The target was a DUF1493 family protein from Brevundimonas.

Target sequence: MTQSEQAREIILEHVVGVLRGVTMSEGEAVTEATELYYDLGLSGEDLADAIDEIRAPYGTDFSGMDLRRYAPGEGYDPGFNILRDFREWRGKRTYRSLTVASLIEAIQAGSWSDR

Starting antibody Fv, with the heavy (HC) and light (LC) chains each numbered sequentially: VH: DVQLQESGPSLVKPSQTLSLTCSVTGDSRLVKILSWIRKFPGNRLEYMGYVFRKGQALYNPSLKSRISITRDTSKNQYYLDLNSVTTEDTATYYCANYSLDYWGQGTLVTVSA VL: DIVLTQSPATLSVTPGNSVSLSCRASQSVKYSLHWYQQKSHESPRLLIKYTTLRESGIPSRFSGSGSGTDFTLSINSVETEDFGMYFCQQSKEFPFTFGGGTKLEIK

Computed backbone of the complex, before any changes:
């Protein structure tokens, strides 16, 4: 395993650890493809808290991130499990994909850029 | 910067409930998930469990029927309750954040008749 | 539960010499292995997180290596302030667990 691959895997283990702690899902599979809102149901303040915990050890700048693009705000529409259950039925997605991989890429780049 | 401090009784009788408070001061945003850890005589450390901002908690299965970890968001305080204690629960109790890089000073609790 | 076995239990060293402390896991923890120092009457202090990442403020004489089940904490040129207990801890699987510790003492 190269040093670059090892560094990425270490970041992955950190991100996975935070997400499991925040979602209380210790033991569930979380991978680079996992979506924070659509797979884990993170929204509002919970999502902001997860991002802060993920970025802190690396000092990554997430100030450019507009969380409203990726999940509903706190307390307005708490149907995150409902949205995950219905997305296949409706074929529609309101929010942009936010994956574990994109968080790793932001950490490696030093800052988040909305895409 | 954040400070964590444990408080509570230093002596508890067997069969009683051990109740501790962790107070968080300074930049409390650095502590989103609060953990409780204890260190037994003989340097054995045990991770007891944690509580998340909304009050959800996960407990070490070895303690599941006896442990409760809670929080009061208005006071930036976190609580540990351990029921039905025995002398085997004598330990130094610490609170810490989830990644265990911020620790309280620890408080020794002795369980003795 | 994942059992972490630390060796040796006690390590006597003359200041200025280098040492290595071992931590072995009963099953793979990948890179989710962390190292702590605890001096008498103090709280544990995080030294190394995720196998190799030195915590802010930790001297560069501390380094970590390994993966999977075998991990090493290295201290190059031990200083008198380094004496105390050292613990490894895994965060791969709940409940998180600690090793039994290595006591680093002056020879």
């Amino acid at each position: 395993m190269t040093q670059s691959e090892q560094a990425r895997e270490i970041i992955l283990e950190h991100v996975v650890g935070v997400l499991r702690g925040v979602t209380m899902s210790e033991g569930e599979a979380v991978t680079e493809a996992t979506e924070l809102y659509y797979d884990l149901g993170l929204s509002g303040e919970d999502l902001a808290d997860a991002i802060d915990e993920i970025r802190a050890p690396y000092g990554t700048d997430f100030s450019g991130m507009d969380l409203r693009r990726y999940a509903p705000g706190e307390g307005y529409d708490p149907g995150f499990n409902i949205l995950r259950d219905f997305r296949e039925w409706r074929g529609k997605r309101t929010y942009r994909s936010l994956t574990v991989a994109s968080l790793i890429e932001a950490i490696q780049a030093g800052s988040w850029s909305d895409r | 910067d954040v400070q964590l401090q444990e408080s509570g009784p230093s002596l508890v009788k067997p069969s009683q409930t051990l109740s501790l408070t962790c107070s968080v001061t300074g930049d409390s945003r650095l502590v989103k998930i609060l953990s409780w850890i204890r260190k037994f005589p003989g340097n054995r450390l045990e991770y007891m469990g944690y509580v998340f901002r909304k009050g959800q908690a996960l407990y070490n299965p070895s303690l599941k029927s006896r442990i409760s970890i809670t929080r009061d968001t208005s006071k930036n305080q976190y609580y540990l309750d351990l029921n039905s204690v025995t002398t085997e629960d004598t330990a130094t109790y610490y609170c810490a954040n989830y990644s265990l890089d911020y620790w309280g000073q620890g408080t020794l609790v002795t369980v003795s008749a | 539960d994942i059992v972490l076995t630390q060796s040796p239990a006690t390590l006597s060293v003359t200041p200025g010499n280098s040492v290595s402390l071992s931590c072995r896991a009963s099953q793979s923890v990948k890179y989710s292995l962390h190292w702590y120092q605890q001096k008498s009457h103090e709280s544990p202090r995080l030294l190394i997180k995720y196998t190799t990442l030195r915590e802010s403020g930790i001297p560069s004489r501390f380094s970590g290596s390994g993966s999977g089940t075998d991990f090493t904490l290295s201290i190059n040129s031990v200083e008198t302030e380094d004496f105390g207990m050292y613990f490894c801890q895994q965060s791969k699987e709940f409940p998180f667990t600690f090793g039994g510790g290595t006591k680093l003492e002056i020879k």

All structures and outcomes here are computed predictions, and none was tested at the bench.

## Round 1

Predicted binding by the variant with HC K32R and LC Y31F, Y50I and F96I fell far behind that of the starting design, the first template. LC Y31 and Y50 had covered a helical stretch of the target from Q6 to H14, and HC K32 had rested against target D49. The variant could not be placed reliably, and no single change could be blamed.

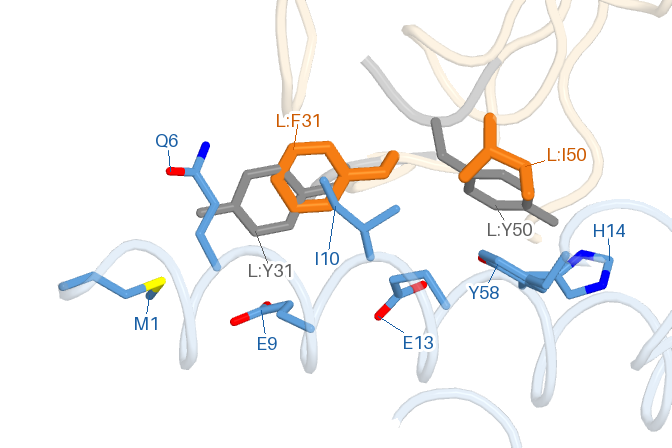
LC Y31F and Y50I near target Q6, E9, I10, E13 and H14, with old side chains gray, new ones orange and target residues blue. In every panel, a dashed line is a polar contact in that particular model; the text goes by what most predictions agree on, which may be fewer bonds.

## Round 2

For HC L58I alone, the computed verdict was strongly destabilizing for binding. The leucine had leaned on E26 in a target loop. Isoleucine is just as hydrophobic but branches nearer the backbone, so shape may have mattered in this template, though no dependable pose emerged to show how.

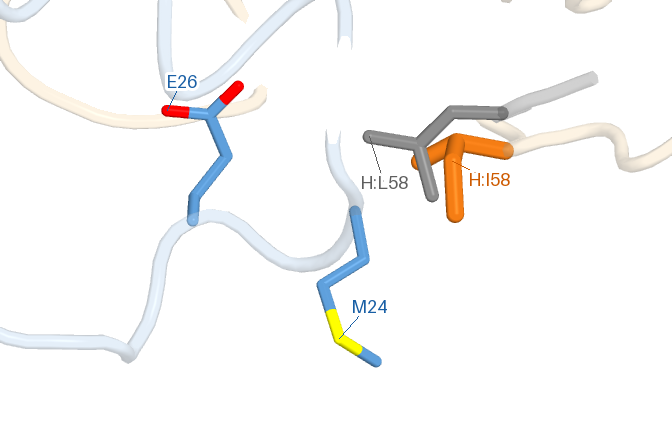
HC L58I beside target M24 and E26.

## Round 3

Set against the template, HC L58F with LC Y31R, S32D and F96S was far inferior in modelled binding. LC S32 had hydrogen-bonded to target E13, and an aspartate there would put one carboxylate against another. Repulsion was plausible, but the binding mode was uncertain and the other changes may have contributed.

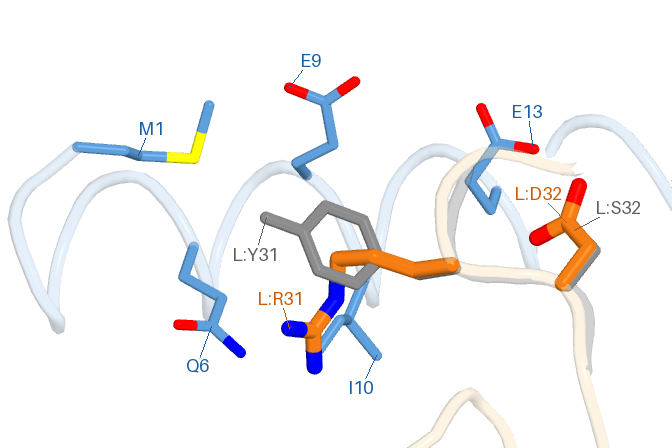
LC Y31R and S32D, overlaid on the template's pose, near target E9, I10 and E13.

## Round 4

HC F52V, R53P and Y98M with LC Y31I left predicted binding about as it was, and the template stayed. HC P53 gave up the salt bridges to target E45, D46 and D49, while HC M98 lost the hydrogen bonds to target G17 and E26. HC V52 met target M24 instead of V22 and D46, and LC I31 lay against target E9, I10 and E13. New contacts, from HC K32 to target D52 and from LC Y50 to the target H14 backbone, may have offset the losses.

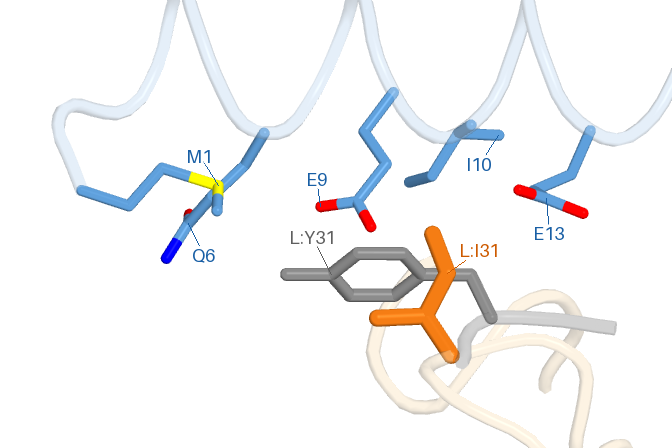
LC Y31I beside target Q6, E9, I10 and E13.

## Round 5

With HC K32L, Y50W and Q56I and LC Y50Q in place, the target was predicted to be engaged far worse. HC Y50 had sat over target G21 and M24 and hydrogen-bonded to E26. Tryptophan is bulkier and has no hydroxyl, which could spoil that fit, although the variant gave no trustworthy structure to check.

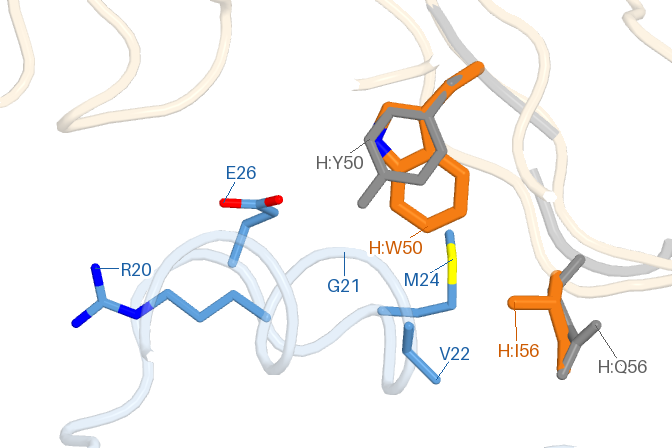
HC Y50W and Q56I, overlaid on the template's pose, near target G21, M24 and E26.

## Round 6

HC L30Y, I33V and Y50F with LC F96Q were expected to weaken the complex severely. HC F50 lacked the hydroxyl that had bonded to target E26, and HC V33 shortened a side chain that had touched target G21 and V22. Either loss could have mattered, but the variant's position on the target remained unresolved.

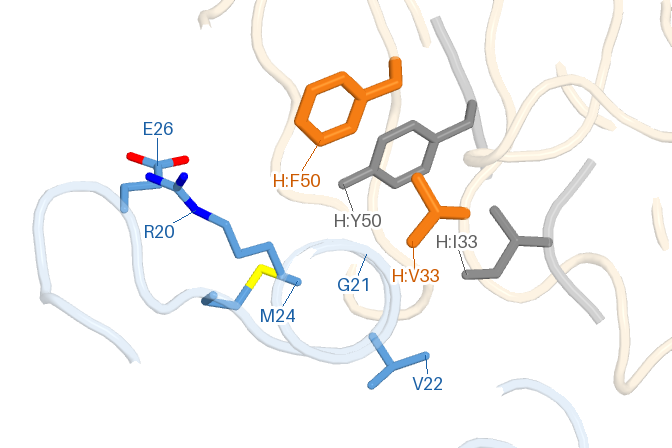
HC Y50F and I33V near target G21, V22, M24 and E26.

## Round 7

Predicted binding by the variant with HC Q56N and LC Y31F, T52I and K92R surpassed that of the template, and it became the new template. LC F31 kept target Q6, E9 and I10 and also reached M1, while LC I52 settled against target I10, which threonine had only grazed. LC R92 preserved the salt bridge to target E13, though close to the like charge of target R20. HC N56 stayed on target M24, and HC R53 lost its bridge to target D46. Better nonpolar cover around I10 was a reasonable explanation, but no change was isolated.

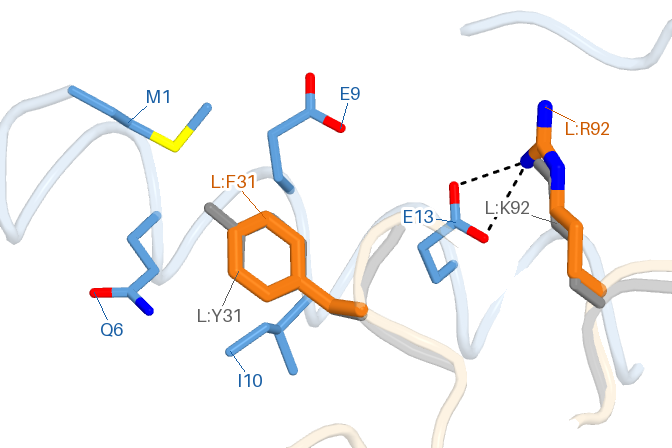
LC Y31F and K92R with target M1, Q6, E9, I10 and E13.

## Round 8

HC Y98R was judged roughly neutral for computed binding and was not kept. Arginine preserved the hydrogen bond to the target G17 backbone and the contact with G21, and turned the hydrogen bond to target E26 into a salt bridge. HC R53 also regained its bridge to target D46. The cost of desolvating these charges may have cancelled their attraction.

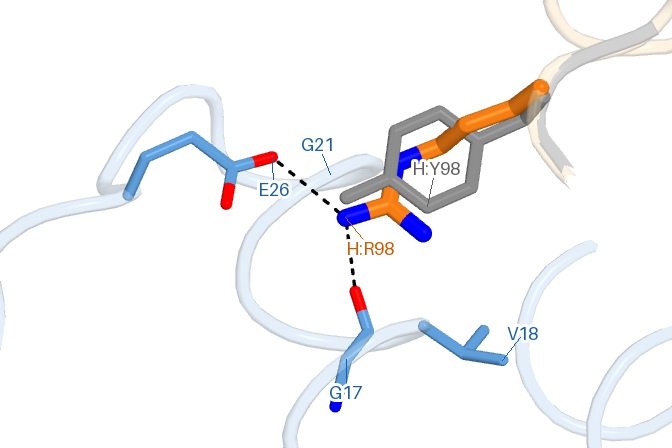
HC Y98R among target G17, V18, G21 and E26.

## Round 9

Compared with the template, HC Y50T and N56D with LC Y50N and F96L gave much poorer predicted binding. Small polar residues replaced both the HC tyrosine spanning target G21, M24 and E26 and the LC tyrosine over target I10, E13 and H14. Losing so much aromatic surface may explain why no convincing pose remained.

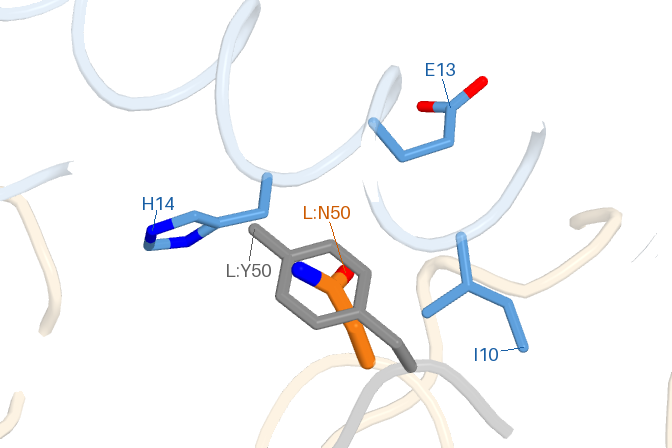
LC Y50N beside target I10, E13 and H14.

## Round 10

LC F31L, Y50V, F94G and F96I greatly weakened modelled binding. Each removed a ring: LC F31 and Y50 had covered the target helix around I10, LC F94 had lain against target E26, and LC F96 had brushed it. The smaller residues probably filled these spaces poorly, though their placement was uncertain.

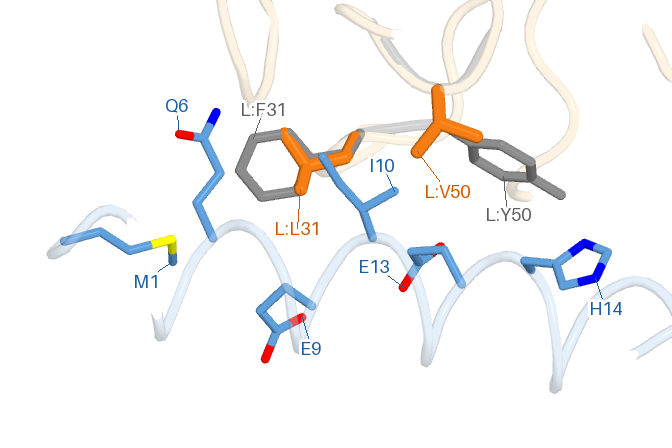
LC F31L and Y50V, overlaid on the template's pose, near target E9, I10, E13 and H14.

## Round 11

With HC Y98D and LC F31W, Y50K and I52Y in place, predicted engagement of the target was far worse. Aspartate at HC 98 would bring a negative charge toward target E26, and all the LC changes altered residues touching target I10. Without a reliable pose, repulsion and poor fit could not be told apart.

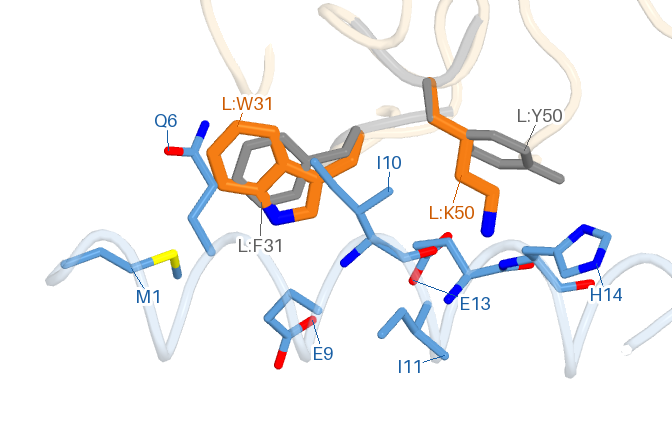
LC F31W and Y50K, overlaid on the template's pose, near target E9, I10, E13 and H14.

## Round 12

HC I33L, L58I and Y98R with LC K30G were expected to strengthen the complex, and all were carried forward. HC R98 formed its salt bridge with target E26, HC I58 shifted from target E26 to M24, and HC L33 kept target G21 while releasing V22. LC G30 scarcely reached target E13, but LC F31 and S32 gained backbone hydrogen bonds to it, perhaps because glycine let the loop adjust. LC R92 also lost its close approach to the charge of target R20.

Context evidently mattered, since on their own L58I had been very harmful in the starting design and Y98R neutral in round 8.

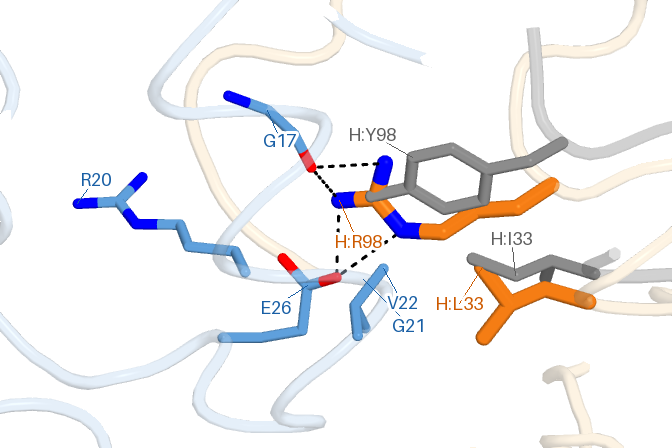
HC Y98R and I33L near target G17, G21, V22 and E26.

## Round 13

Computed binding by the variant with HC Y50F and N56R and LC G30K and F31Y trailed the new template's by a wide margin. It removed the HC Y50 hydroxyl that bonded to target E26 and restored the original LC residues beside target E13. Either site could have been responsible, as the complex had no well-defined arrangement.

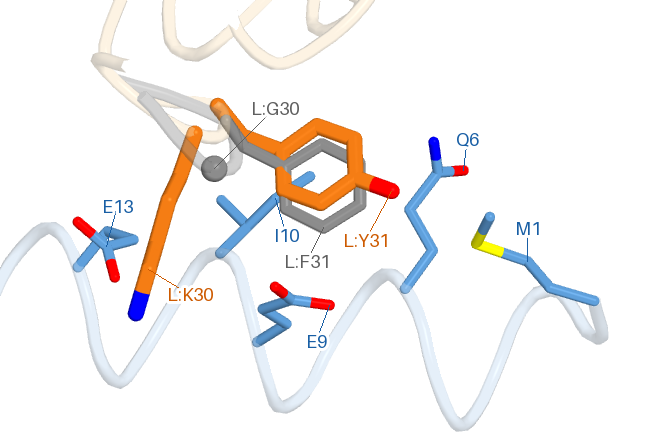
LC F31Y and G30K beside target Q6, E9, I10 and E13.

## Round 14

The predicted verdict on HC R53Q with LC Y50D, F94W and F96Y was heavily destabilizing for binding. Glutamine could not replace the salt bridges from HC R53 to target E45, D46 and D49, but round 4 had tolerated their loss. An aspartate at LC 50, next to target E13, was therefore at least as suspect, although no credible pose was obtained.

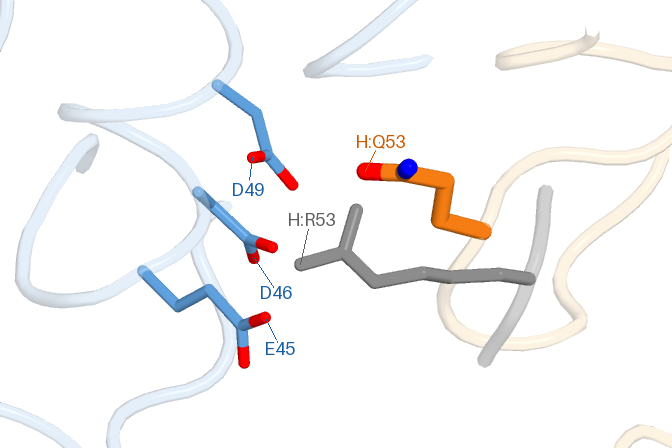
HC R53Q, overlaid on the template's pose, with target E45, D46 and D49.

## Round 15

Against the template, LC F31T alone was far inferior in predicted binding. The phenylalanine had stretched across target M1, Q6, E9, I10 and E13, and with threonine the Fv found no settled position. Since isoleucine had been tolerated in round 4, the likely problem was too little hydrophobic bulk, more than the missing aromaticity.

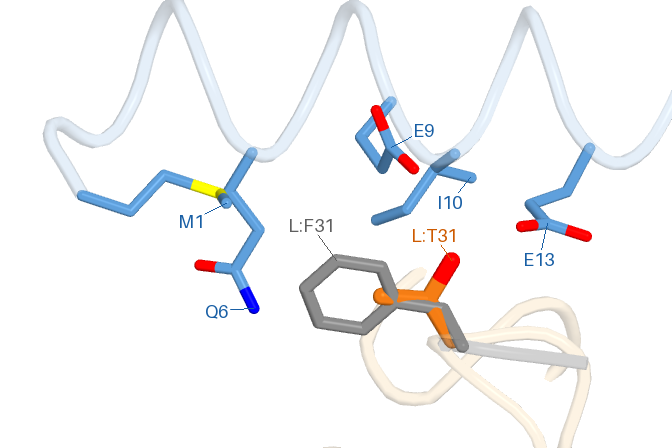
LC F31T with target M1, Q6, E9, I10 and E13.

## Round 16

HC K32F and R53Y with LC R92H and F94Y sharply weakened computed binding. HC K32 and R53 had faced the target's acidic patch around D49, and LC R92 had paired with target E13. Removing these positive charges together plausibly spoiled the electrostatic match, though the variant's contacts could not be established.

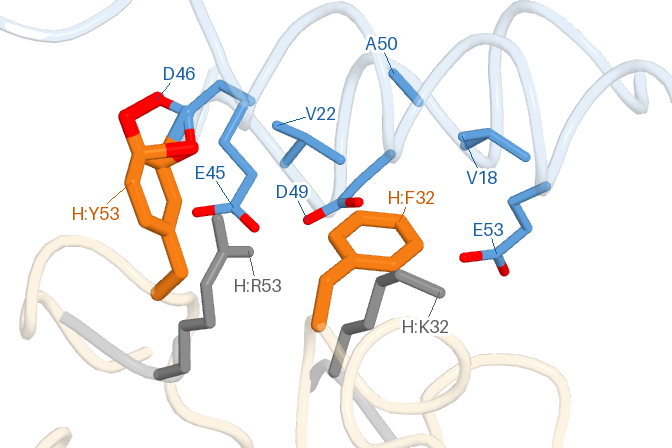
HC K32F and R53Y near target E45, D46, D49 and E53.

## Round 17

With only HC F52N in place, the target was predicted to be engaged far better, and this variant became the template. Phenylalanine had touched target V22, M24 and D46, whereas asparagine kept only M24, and HC N56 lost its own contact with that methionine. These losses did not explain the gain. Possibly the ring had crowded the site or kept water from the D46 carboxylate, and a small polar side chain suited it better.

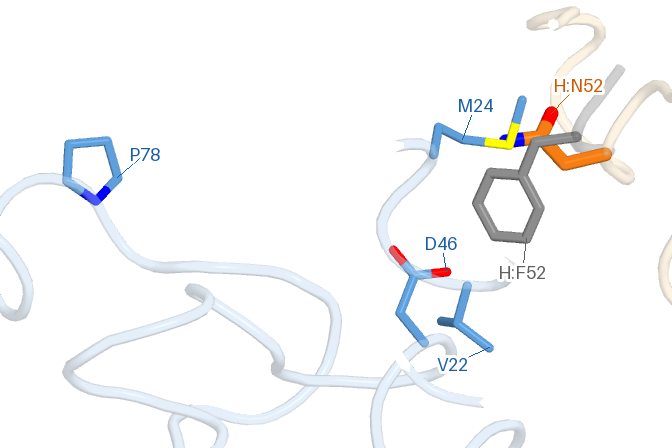
HC F52N among target V22, M24, D46 and P78.

## Round 18

HC L33V, N52H and I58L with LC G30R were expected to weaken the complex greatly, and the template stood. HC H52 reached target V22, HC L58 lost target M24, and HC V33 only skimmed target G21. LC R30 lay against target E13, while LC F31 lost its backbone hydrogen bond to E13 and its contact with target M1. HC K32 switched its salt bridge from target D52 to D49. The set may have undone gains from rounds 12 and 17, but the individual effects were inseparable.

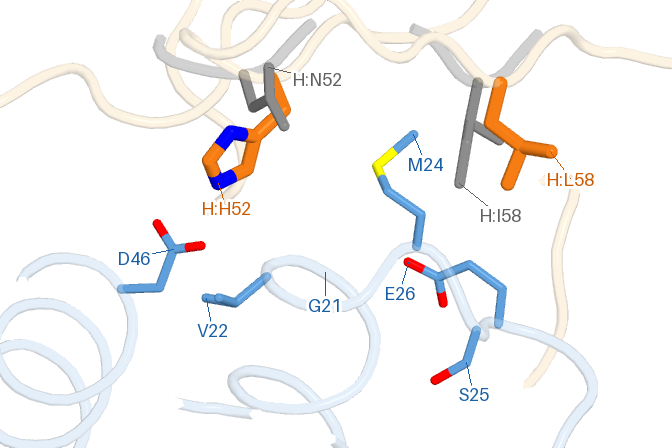
HC N52H and I58L near target V22, M24, E26 and D46.

## What the predictions favored

The best design came from round 17, with predicted binding far better than at the start and a confidently modelled interface. It carried HC I33L, F52N, Q56N, L58I and Y98R, and LC K30G, Y31F, T52I and K92R.

Final sequence: VH: DVQLQESGPSLVKPSQTLSLTCSVTGDSRLVKLLSWIRKFPGNRLEYMGYVNRKGNAIYNPSLKSRISITRDTSKNQYYLDLNSVTTEDTATYYCANRSLDYWGQGTLVTVSA VL: DIVLTQSPATLSVTPGNSVSLSCRASQSVGFSLHWYQQKSHESPRLLIKYTILRESGIPSRFSGSGSGTDFTLSINSVETEDFGMYFCQQSREFPFTFGGGTKLEIK

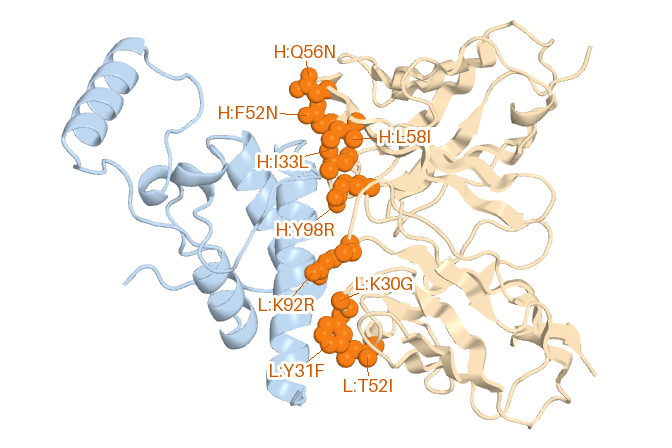
The whole final complex, with the target pale blue, the binder pale orange and side chains that differ from the start as orange spheres.

On the target helix around I10, the predictions favored broad hydrophobic cover from LC F31, Y50 and I52. Target E13 was best served by a positive charge at LC 92 and hydrogen bonds from LC S32 and the LC F31 backbone, with glycine alongside at LC 30.

Around target G21, M24 and E26, they favored aliphatic HC L33 and I58, aromatic HC Y50 and LC F94, and a long hydrogen-bond donor at HC 98. The clearest single gain came from a small, polar asparagine at HC 52. Basic HC K32, R53 and K54 matched target E45, D46, D49 and D52, although added salt bridges did not always improve predicted binding.

The predictions argued most directly against threonine at LC 31 and phenylalanine at HC 52. Every variant that replaced either Y50, LC F94 or LC F96, or put an aspartate beside target E13 or E26, also fared far worse, though always in company with other changes. Even the conservative HC L58I was tolerated only in a changed setting, so such swaps were best judged together with their neighbors.